A lysine on an exposed loop is the most distinctive residue of this site on the DUF4879 domain-containing protein from Laceyella. The site also includes a loop bearing neighbouring arginines, and strands that present a phenylalanine and a glutamate. The binder is an antibody Fv. All structures and effects on binding described here are a prediction model's presumably reasonable guesses, and none is measured.

Target sequence: MKGMVFMVKKGKGCTYALVTAMLLSGFAFPSVAGAAVTGHVYWSGAGVLYPGESIHSGKVFLPKGTKVLEITQIASGRDGEDPWQGSYEIKLLNRRGQVVDSCLGDNYNFQTTGECYLEGAKTGIHEVQITNLSSPEMNVLSAKLRD

Starting design: VH: EVQLVESGGGLVQPGGSLRLSCAASGFTLSDYDINWVRQAPGKGLEWVGEIDAKARGSTTHYAESVKGRFTISRDDSKNSLYLQMNSLKTEDTAVYYCARLEDYSGSPGLDDRTQGPWGQGTTVTVSS VL: DIVMTQTPLSLSVTPGQPASISCKSSQSLLDDNDVSLLNWVLQKPGQSPQRLIYEASKRLSGVPDRFSGSGSGTDFTLKISRVEAEDVGVYYCMQELKFITFGQGTKLEIK

The two are predicted to dock like this:
């Protein structure tokens, strides 16, 4: 199987899910082949999230403009034939704790890679929060906040 | 009255380790970003690092001069934070303060326009 | 890193006379609300530092009104309209836009 690209548009902002299929040629190459540099990376993280838990970037200094949260993740713990495991949210917060932009995404029991376009950042301190809303277990393999 | 009190300073040899404590009273420490600031003898103030409020994920940030050697942590049950200092150098000799310097993120209606507490400082001497 | 440069580094003033301290930042300190995130901090002899001015020009509670801050963006000034004996100490500007950076300090002495 080749990688699949999911485009998810929710509320403000958009979520794109790149599905790394069981074929290990990566996925949407050349995007993987050229993925080394698409812009400056401001923060990266990883972790396992149970329902309601969040990864916090902590304080990150961002120049004005749209940022991309690139996320690779796989979820598990729901029984049945449906690969859907739950949902998650990405928030960009300014220094005053106000949500600048957000994305909603879906978790599957197979690995996906997606891009959340976070618009409206002004120059200054921000924070990214990645929250597992409902999946029994969400494994964030890689998250990168970039241009 | 809000207070921060540092302790744990002392004399240590280069390459050694020391842990400083900062105990808070009169406010909940985990509601705020808290900073460590140092002052070498006869020199100016230098930012060392910070731990963010619990609502920001309790993440830590460090000055380049101490990154990889110093670790900030917080114990909410004791309303205290710590500075673990490893691989100490003579250049780390200073008075170390903990301080509440930034408080604009989670506290509309708190009076951050009064003096935020600084501790009295604790002295670290790194000498052969 | 944001570099903060103070001038002068030392100041000797006759009591009752004005004093002025300049602070320049290597980049703008304006936040997303066009507020300059610049503080003035005083360390009196033998004491812990204390903040005097926040957001470039706002006095903290209990700070005498002879202290005033001005400026925006990259250029800031602290003025003391009439220096008193208790004003002796070292004055630092401190930015809080990108973590924390202090200026070198300006030592104020009485002549």
């Amino acid at each position: 199987m080749k990688g699949m690209v999911f485009m998810v548009k929710k509320g403000k902002g958009c979520t794109y899910a790149l599905v790394t299929a069981m074929l290990l040629s990566g996925f949407a190459f050349p995007s993987v082949a050229g993925a080394a540099v698409t812009g400056h990376v401001y923060w990266s993280g990883a972790g396992v999230l149970y329902p309601g838990e969040s990864i916090h970037s902590g304080k990150v200094f961002l120049p004005k403009g749209t940022k991309v949260l690139e996320i690779t993740q796989i979820a598990s713990g729901r029984d049945g034939e449906d690969p859907w495991q739950g949902s998650y949210e990405i928030k960009l917060l300014n220094r005053r704790g106000q949500v600048v932009d957000s994305c909603l995404g879906d978790n599957y029991n197979f690995q996906t890679t997606g891009e959340c376009y976070l618009e409206g950042a002004k120059t200054g301190i921000h924070e990214v929060q990645i929250t597992n809303l409902s999946s029994p277990e969400m494994n964030v393999l890689s998250a990168k906040l970039r241009d | 009255e809000v207070q921060l009190v540092e302790s744990g300073g002392g004399l240590v040899q280069p390459g050694g380790s020391l842990r400083l404590s900062c105990a808070a009273s009169g406010f909940t420490l985990s509601d705020y970003d808290i900073n460590w600031v140092r002052q070498a003898p006869g020199k100016g103030l230098e930012w060392v690092g910070e731990i963010d409020a619990k609502a920001r994920g309790s993440t830590t940030h460090y000055a380049e001069s101490v990154k990889g050697r110093f670790t900030i942590s917080r114990d909410d049950s004791k309303n205290s934070l710590y500075l673990q200092m490893n691989s100490l150098k003579t250049e780390d000799t200073a008075v170390y303060y903990c301080a509440r310097l930034e408080d604009y993120s989670g506290s509309p209606g708190l009076d951050d326009r009064t003096q935020g507490p600084w501790g009295q400082g604790t002295t670290v001497t790194v000498s052969s | 890193d944001i570099v903060m440069t103070q001038t002068p580094l030392s100041l000797s003033v006759t009591p009752g006379q004005p004093a002025s301290i300049s602070c320049k930042s290597s980049q703008s300190l304006l936040d997303d609300n066009d507020v300059s995130l610049l503080n003035w901090v005083l360390q009196k002899p033998g004491q812990s530092p204390q903040r005097l001015i926040y957001e470039a020009s706002k006095r903290l509670s209990g700070v005498p009104d002879r202290f005033s801050g001005s400026g925006s963006g990259t250029d800031f000034t602290l003025k003391i309209s009439r220096v008193e004996a208790e004003d002796v100490g070292v004055y630092y500007c401190m930015q809080e836009l990108k973590f924390i950076t202090f200026g070198q300090g300006t030592k104020l002495e009485i002549k």

Binder residues carry H: or L: for the heavy or light chain, and target residues have no prefix. Numbering is sequential along each chain and follows no antibody scheme.

In the starting design, Lys59 forms salt bridges with H:Asp33, H:Glu50 and H:Glu102, while H:Asp52, H:His61 and L:Phe99 lie against it. H:Arg56 pairs with Glu127, and L:Asp31 with Arg96. H:Tyr104 and the backbone of L:Glu96 hydrogen-bond to Arg95, and L:Leu97 and L:Lys98 rest on Phe61. Each trial mutates the best design so far, called the parent.

Against the parent, H:E50T/H:R56N/H:S105N/L:E96I is predicted to leave the Fv a far poorer binder. The variant cannot be placed reliably on the target, so its contacts are unknown. It removes the CDR-H2 charges that pair with Lys59 and Glu127, a plausible cause, although no single mutation can be blamed.

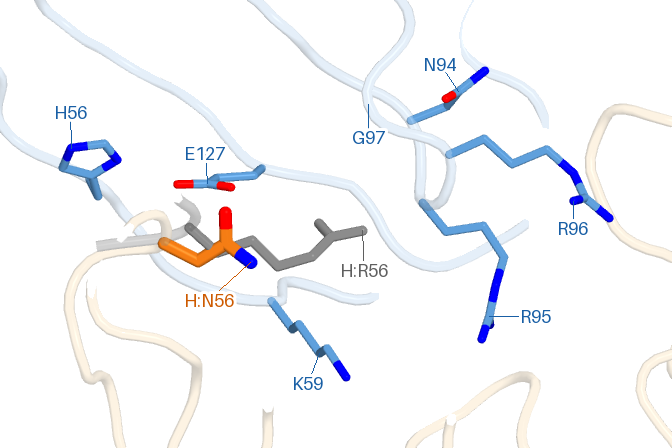
H:R56N is shown near Lys59, Arg95 and Glu127, with the old side chain gray, the new one orange and target residues blue. Only one of the repeated predictions is pictured each time, with dashes for its possible hydrogen bonds; the discussion ignores those that don't recur across predictions.

H:S105W appears to have no real effect on binding. H:Ser105 in CDR-H3 makes no lasting contact, whereas tryptophan reaches Arg95, Arg96, Gly97 and Glu127. However, the salt bridge from H:Arg56 to Glu127 disappears, which may cancel the added packing. The parent stays.

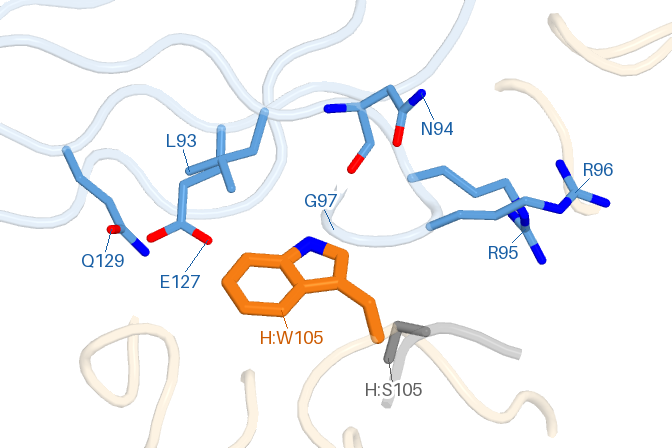
H:S105W is shown with Arg95, Arg96, Gly97 and Glu127.

Given H:E50Y/H:R56H/H:S105I/L:L30G, the variant is expected to fall far short of the parent in binding. No dependable complex emerges. H:Ser105 and L:Leu30 have no steady contacts to lose, so suspicion falls on the CDR-H2 mutations, since tyrosine and histidine are poor substitutes for fully charged side chains. Glycine could also loosen CDR-L1.

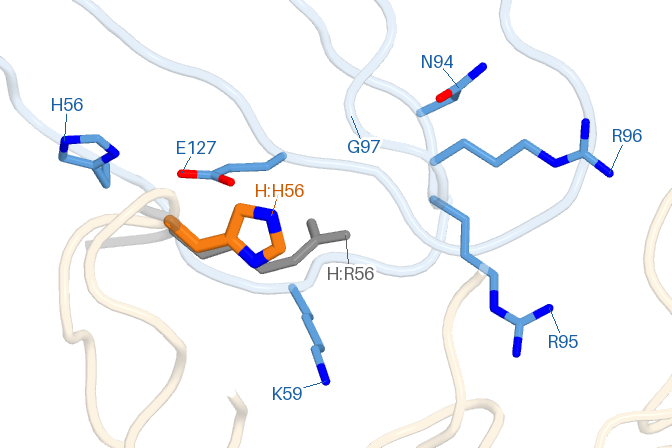
H:R56H is shown with Lys59, Arg95 and Glu127.

Relative to the parent, H:E50R/H:A55V/H:R56T/L:N33S seems to strongly disfavor complex formation. In the parent, H:Ala55 only grazes His56 and Gln129, as L:Asn33 does Arg96. The variant's placement is uncertain, but H:Arg50 would put a positive charge beside Lys59. Every steep loss so far replaces H:Glu50 and H:Arg56 together, suggesting that at least one of them matters.

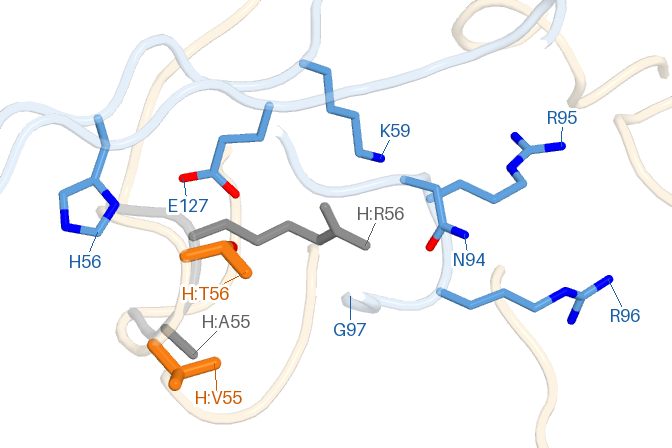
H:A55V/H:R56T is shown with His56, Lys59 and Glu127, with the variant laid onto the parent's pose.

L:E96G is predicted to leave binding essentially unchanged. This CDR-L3 residue bonds to Arg95 through its backbone, which glycine preserves, so the acidic side chain looks dispensable. Elsewhere, a hydrogen bond to the Lys59 backbone passes from H:His61 to H:Asp52, amid some shifts in packing. The starting design remains the parent.

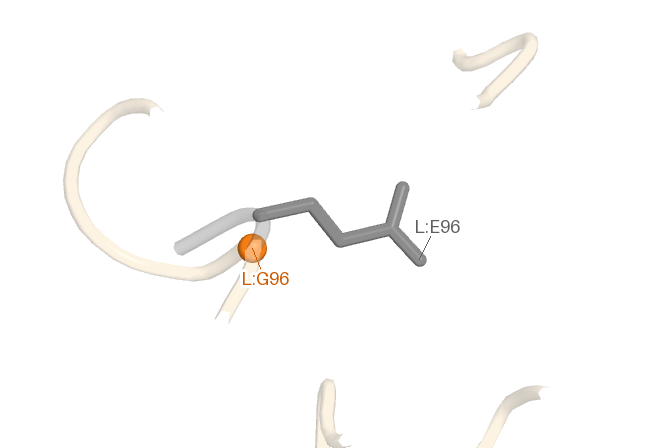
L:E96G is shown with no target residue close enough to be drawn.

L:L97F appears to improve binding greatly. Leucine touches only Phe61, while phenylalanine keeps that contact and extends to Thr123 and Gly124. A broad, flat ring probably suits a patch made of an aromatic residue and the exposed backbone of a glycine. CDR-H2 also gains hydrogen bonds, from H:Asp52 to the Lys59 backbone, from the H:Ala55 backbone to His56, and between the backbones of H:Arg56 and Gly58. The mutation is carried forward.

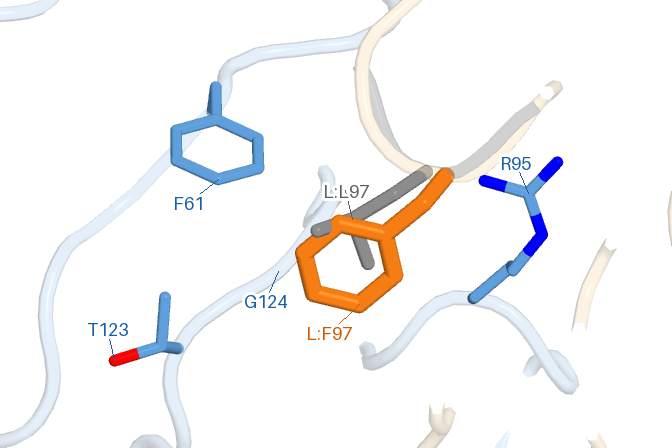
L:L97F is shown with Phe61, Arg95, Thr123 and Gly124.

Given L:K98R, the variant is expected to fall short of its new parent in binding, and lysine stays. Both side chains are positive and both lean on Phe61, so the contacts do not explain the loss.

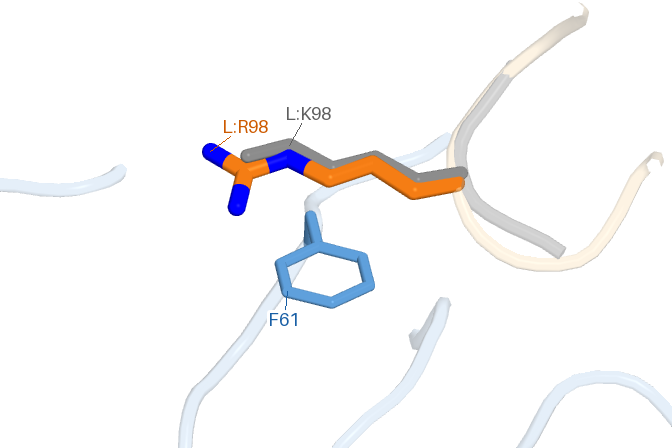
L:K98R is shown with Phe61.

L:V35I seems to leave complex formation unaffected. Either residue at this CDR-L1 position merely brushes Arg96, and the extra carbon finds no new partner. H:Tyr104 loses its packing against Lys59 and Ile125 at no apparent cost. The mutation is not kept.

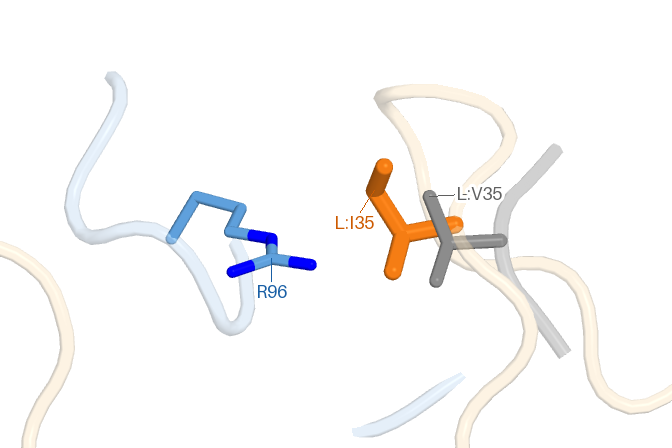
L:V35I is shown with Arg96.

Against the parent, L:D31G/L:D32N/L:F97Y/L:F99Y is predicted to make a much poorer binder. No trustworthy bound structure results. In the parent, L:Asp31 pairs with Arg96, L:Asp32 meets Asn94 and Lys122, L:Phe97 covers the Phe61 patch, and L:Phe99 lies against Lys59 and Ile125. The mutations strip negative charge from beside a basic surface and add hydroxyl groups to packed rings. Either could be costly, and the trial does not separate them.

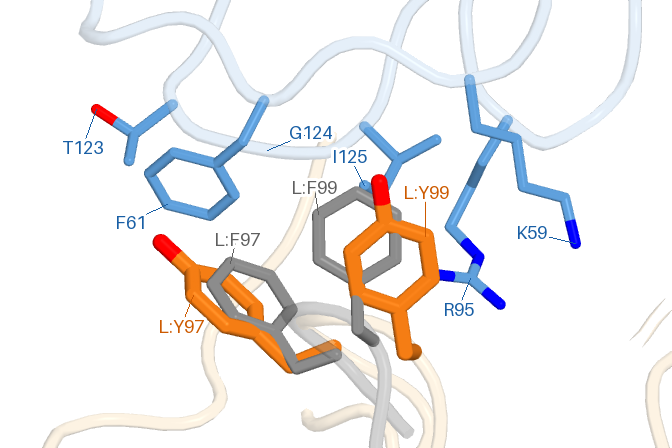
L:F97Y/L:F99Y is shown with Lys59, Phe61, Gly124 and Ile125.

H:D33E/H:S105W/L:D32E/L:K98N appears to improve binding. H:Glu33 keeps the salt bridge to Lys59, and L:Asn98 stays against Phe61. L:Glu32 retains the hydrogen bond to Asn94 and adds a salt bridge to Arg96, presumably through its longer reach. Where H:Ser105 touches Arg96 in this parent, tryptophan covers Leu93, Gly97 and Glu127, and its backbone bonds to that of Arg95. Meanwhile, H:Asp52 loses its hydrogen bond and packing with Lys59.

No mutation can take sole credit, and H:S105W alone is predicted to be neutral in the starting design. All four pass into the new parent.

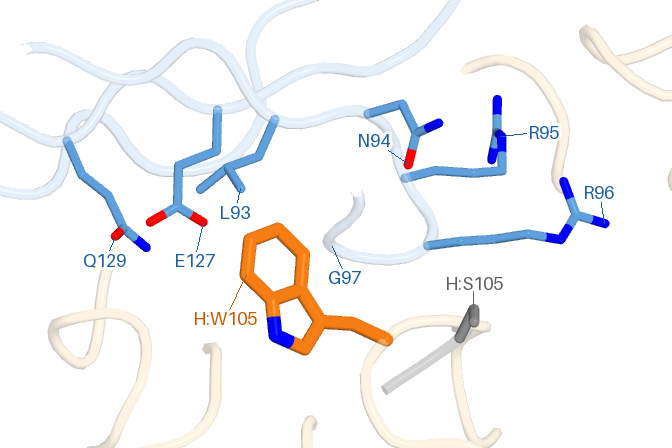
H:S105W is shown with Leu93, Arg95, Gly97 and Glu127.

Given L:V35T, the variant is expected to roughly equal the parent in binding. Threonine, like valine and isoleucine, scarcely reaches Arg96. The position seems too peripheral for small changes in size or polarity to matter, and valine stays.

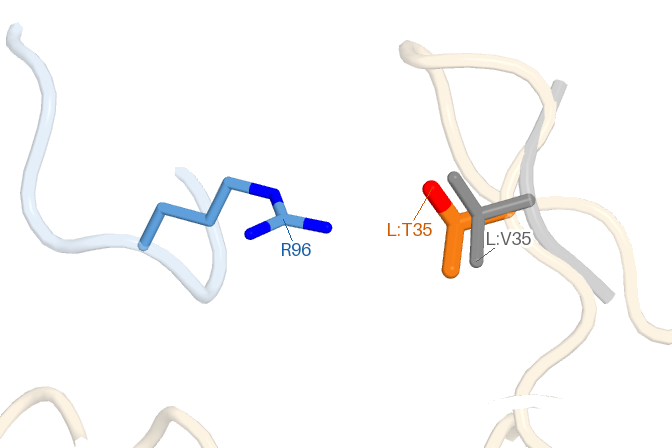
L:V35T is shown with Arg96.

Relative to the parent, L:F99N seems to disfavor complex formation sharply. Phenylalanine lies against Lys59, whereas asparagine holds no steady contact, and H:Trp105 shifts from Leu93 and Gly97 toward Arg95. Lysine has a long hydrocarbon stem beneath its charge, and a short polar amide probably cannot cover it.

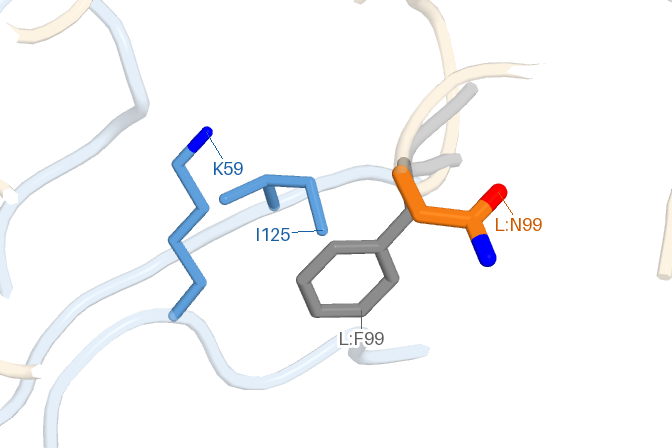
L:F99N is shown with Lys59 and Ile125.

L:D31Y is predicted to leave the Fv about as good a binder as the parent. The aspartate's salt bridge to Arg96 goes, but tyrosine lies against Arg95 and Arg96 and hydrogen-bonds to the Arg95 backbone. L:Asp34 also takes up a salt bridge with Arg96. These gains plausibly offset the loss, and the parent stands.

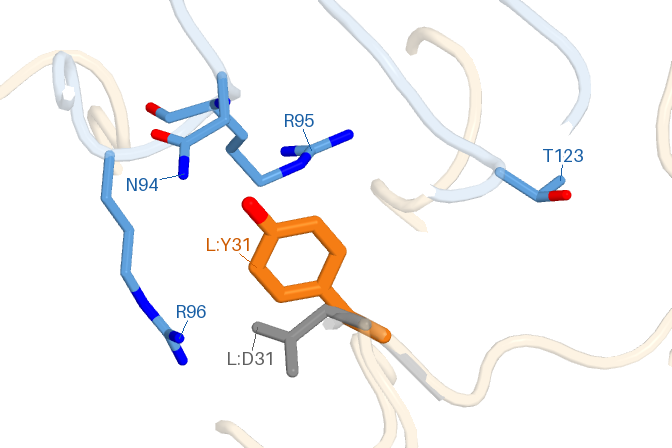
L:D31Y is shown with Asn94, Arg95 and Arg96.

H:D52W appears to impair binding severely. The parent's aspartate only skims Gly58 and Lys59, while tryptophan presses on both and on Glu127. Yet H:Tyr104 loses its packing with Arg95, and H:Trp105 with Leu93. The bulky indole may crowd the Lys59 region and displace CDR-H3, so added local contact need not mean a better fit.

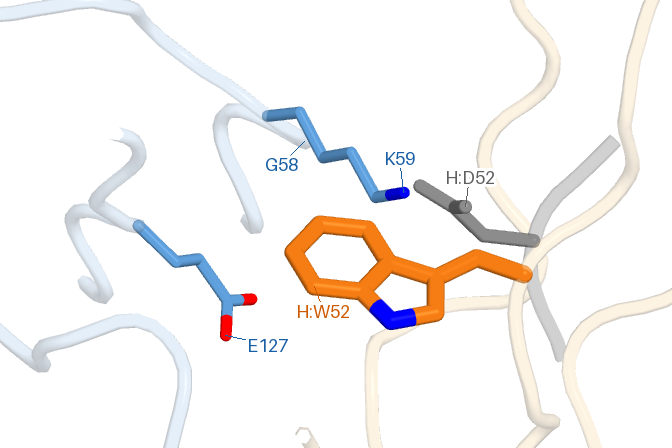
H:D52W is shown with Gly58, Lys59 and Glu127.

Given L:F99L, the variant is expected to bind about as well as the parent. Leucine makes only glancing contact with Lys59, but H:Trp105 now lies against that lysine and H:Arg56 bonds to the Arg95 backbone. Taken with the asparagine result, this suggests that hydrophobic bulk matters here more than aromaticity, perhaps with help from those new contacts. Phenylalanine is retained.

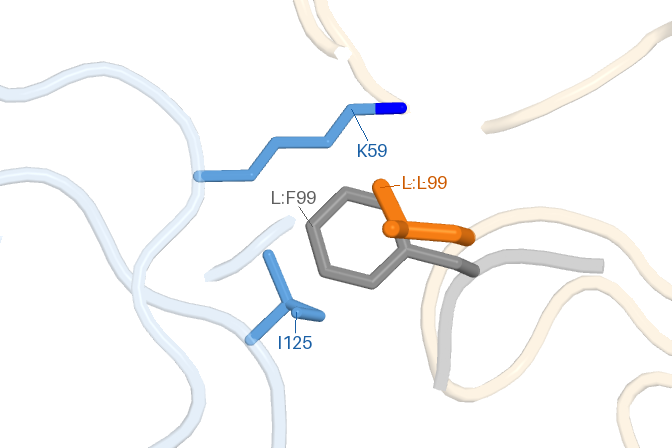
L:F99L is shown with Lys59 and Ile125.

Relative to the parent, H:D52L seems to favor complex formation. Leucine settles against Lys59, which aspartate hardly reaches. With other acids already pairing with the lysine's charge, a moderate nonpolar side chain probably offers useful cover without the crowding of tryptophan. H:Tyr104 loses its packing with Arg95 here too, so that loss alone is unlikely to explain the tryptophan result. The mutation is kept.

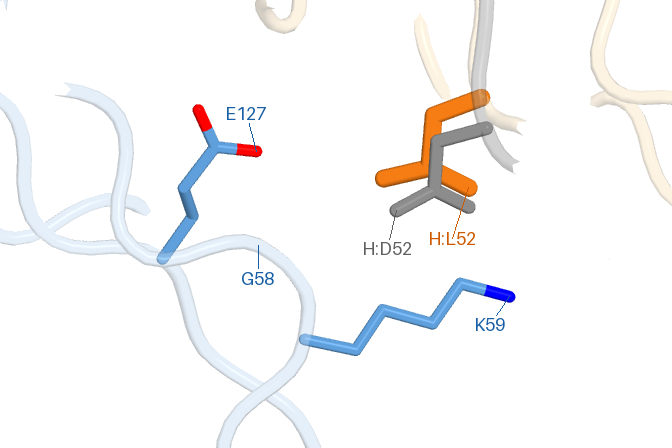
H:D52L is shown with Gly58, Lys59 and Glu127.

The best design overall carries H:D33E/H:D52L/H:S105W/L:D32E/L:L97F/L:K98N. It is predicted to bind far better than the starting design, and its interface is modelled with confidence.

Final design: VH: EVQLVESGGGLVQPGGSLRLSCAASGFTLSDYEINWVRQAPGKGLEWVGEILAKARGSTTHYAESVKGRFTISRDDSKNSLYLQMNSLKTEDTAVYYCARLEDYWGSPGLDDRTQGPWGQGTTVTVSS VL: DIVMTQTPLSLSVTPGQPASISCKSSQSLLDENDVSLLNWVLQKPGQSPQRLIYEASKRLSGVPDRFSGSGSGTDFTLKISRVEAEDVGVYYCMQEFNFITFGQGTKLEIK

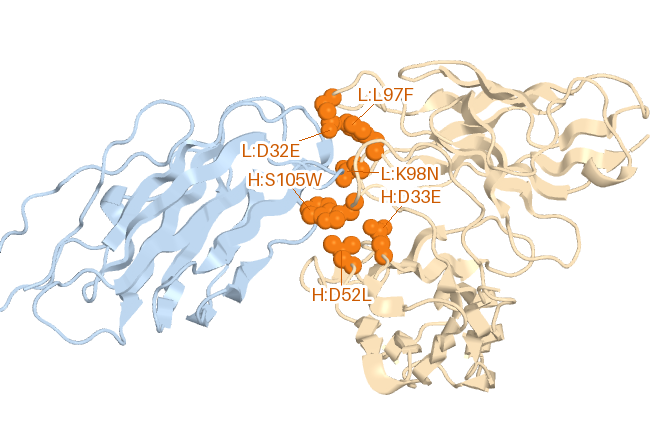
The whole final complex is shown with the target pale blue, the binder pale orange and the side chains that differ from the start as orange spheres.

The predictions favor a binder that meets both the charge and the hydrocarbon stem of Lys59. Acids at H:33 and H:50 supply the salt bridges, with leucine at H:52 and phenylalanine or leucine at L:99 as nonpolar neighbours. They also favor phenylalanine at L:97 against Phe61 and Gly124, which gives the largest predicted gain from a single mutation. H:Arg56 provides the countercharge for Glu127.

Around Arg95 and Arg96, the favored design presents an acidic CDR-L1, including L:Glu32, together with H:Trp105, though those two residues are supported only as part of a group. L:31 tolerates tyrosine, L:35 tolerates isoleucine or threonine, and L:96, which works through its backbone, tolerates glycine.

The predictions argue against tryptophan at H:52, a short polar residue at L:99 and arginine at L:98. Less specifically, they warn against replacing H:Glu50 and H:Arg56 together, or removing the acids at L:31 and L:32 while turning the CDR-L3 phenylalanines into tyrosines.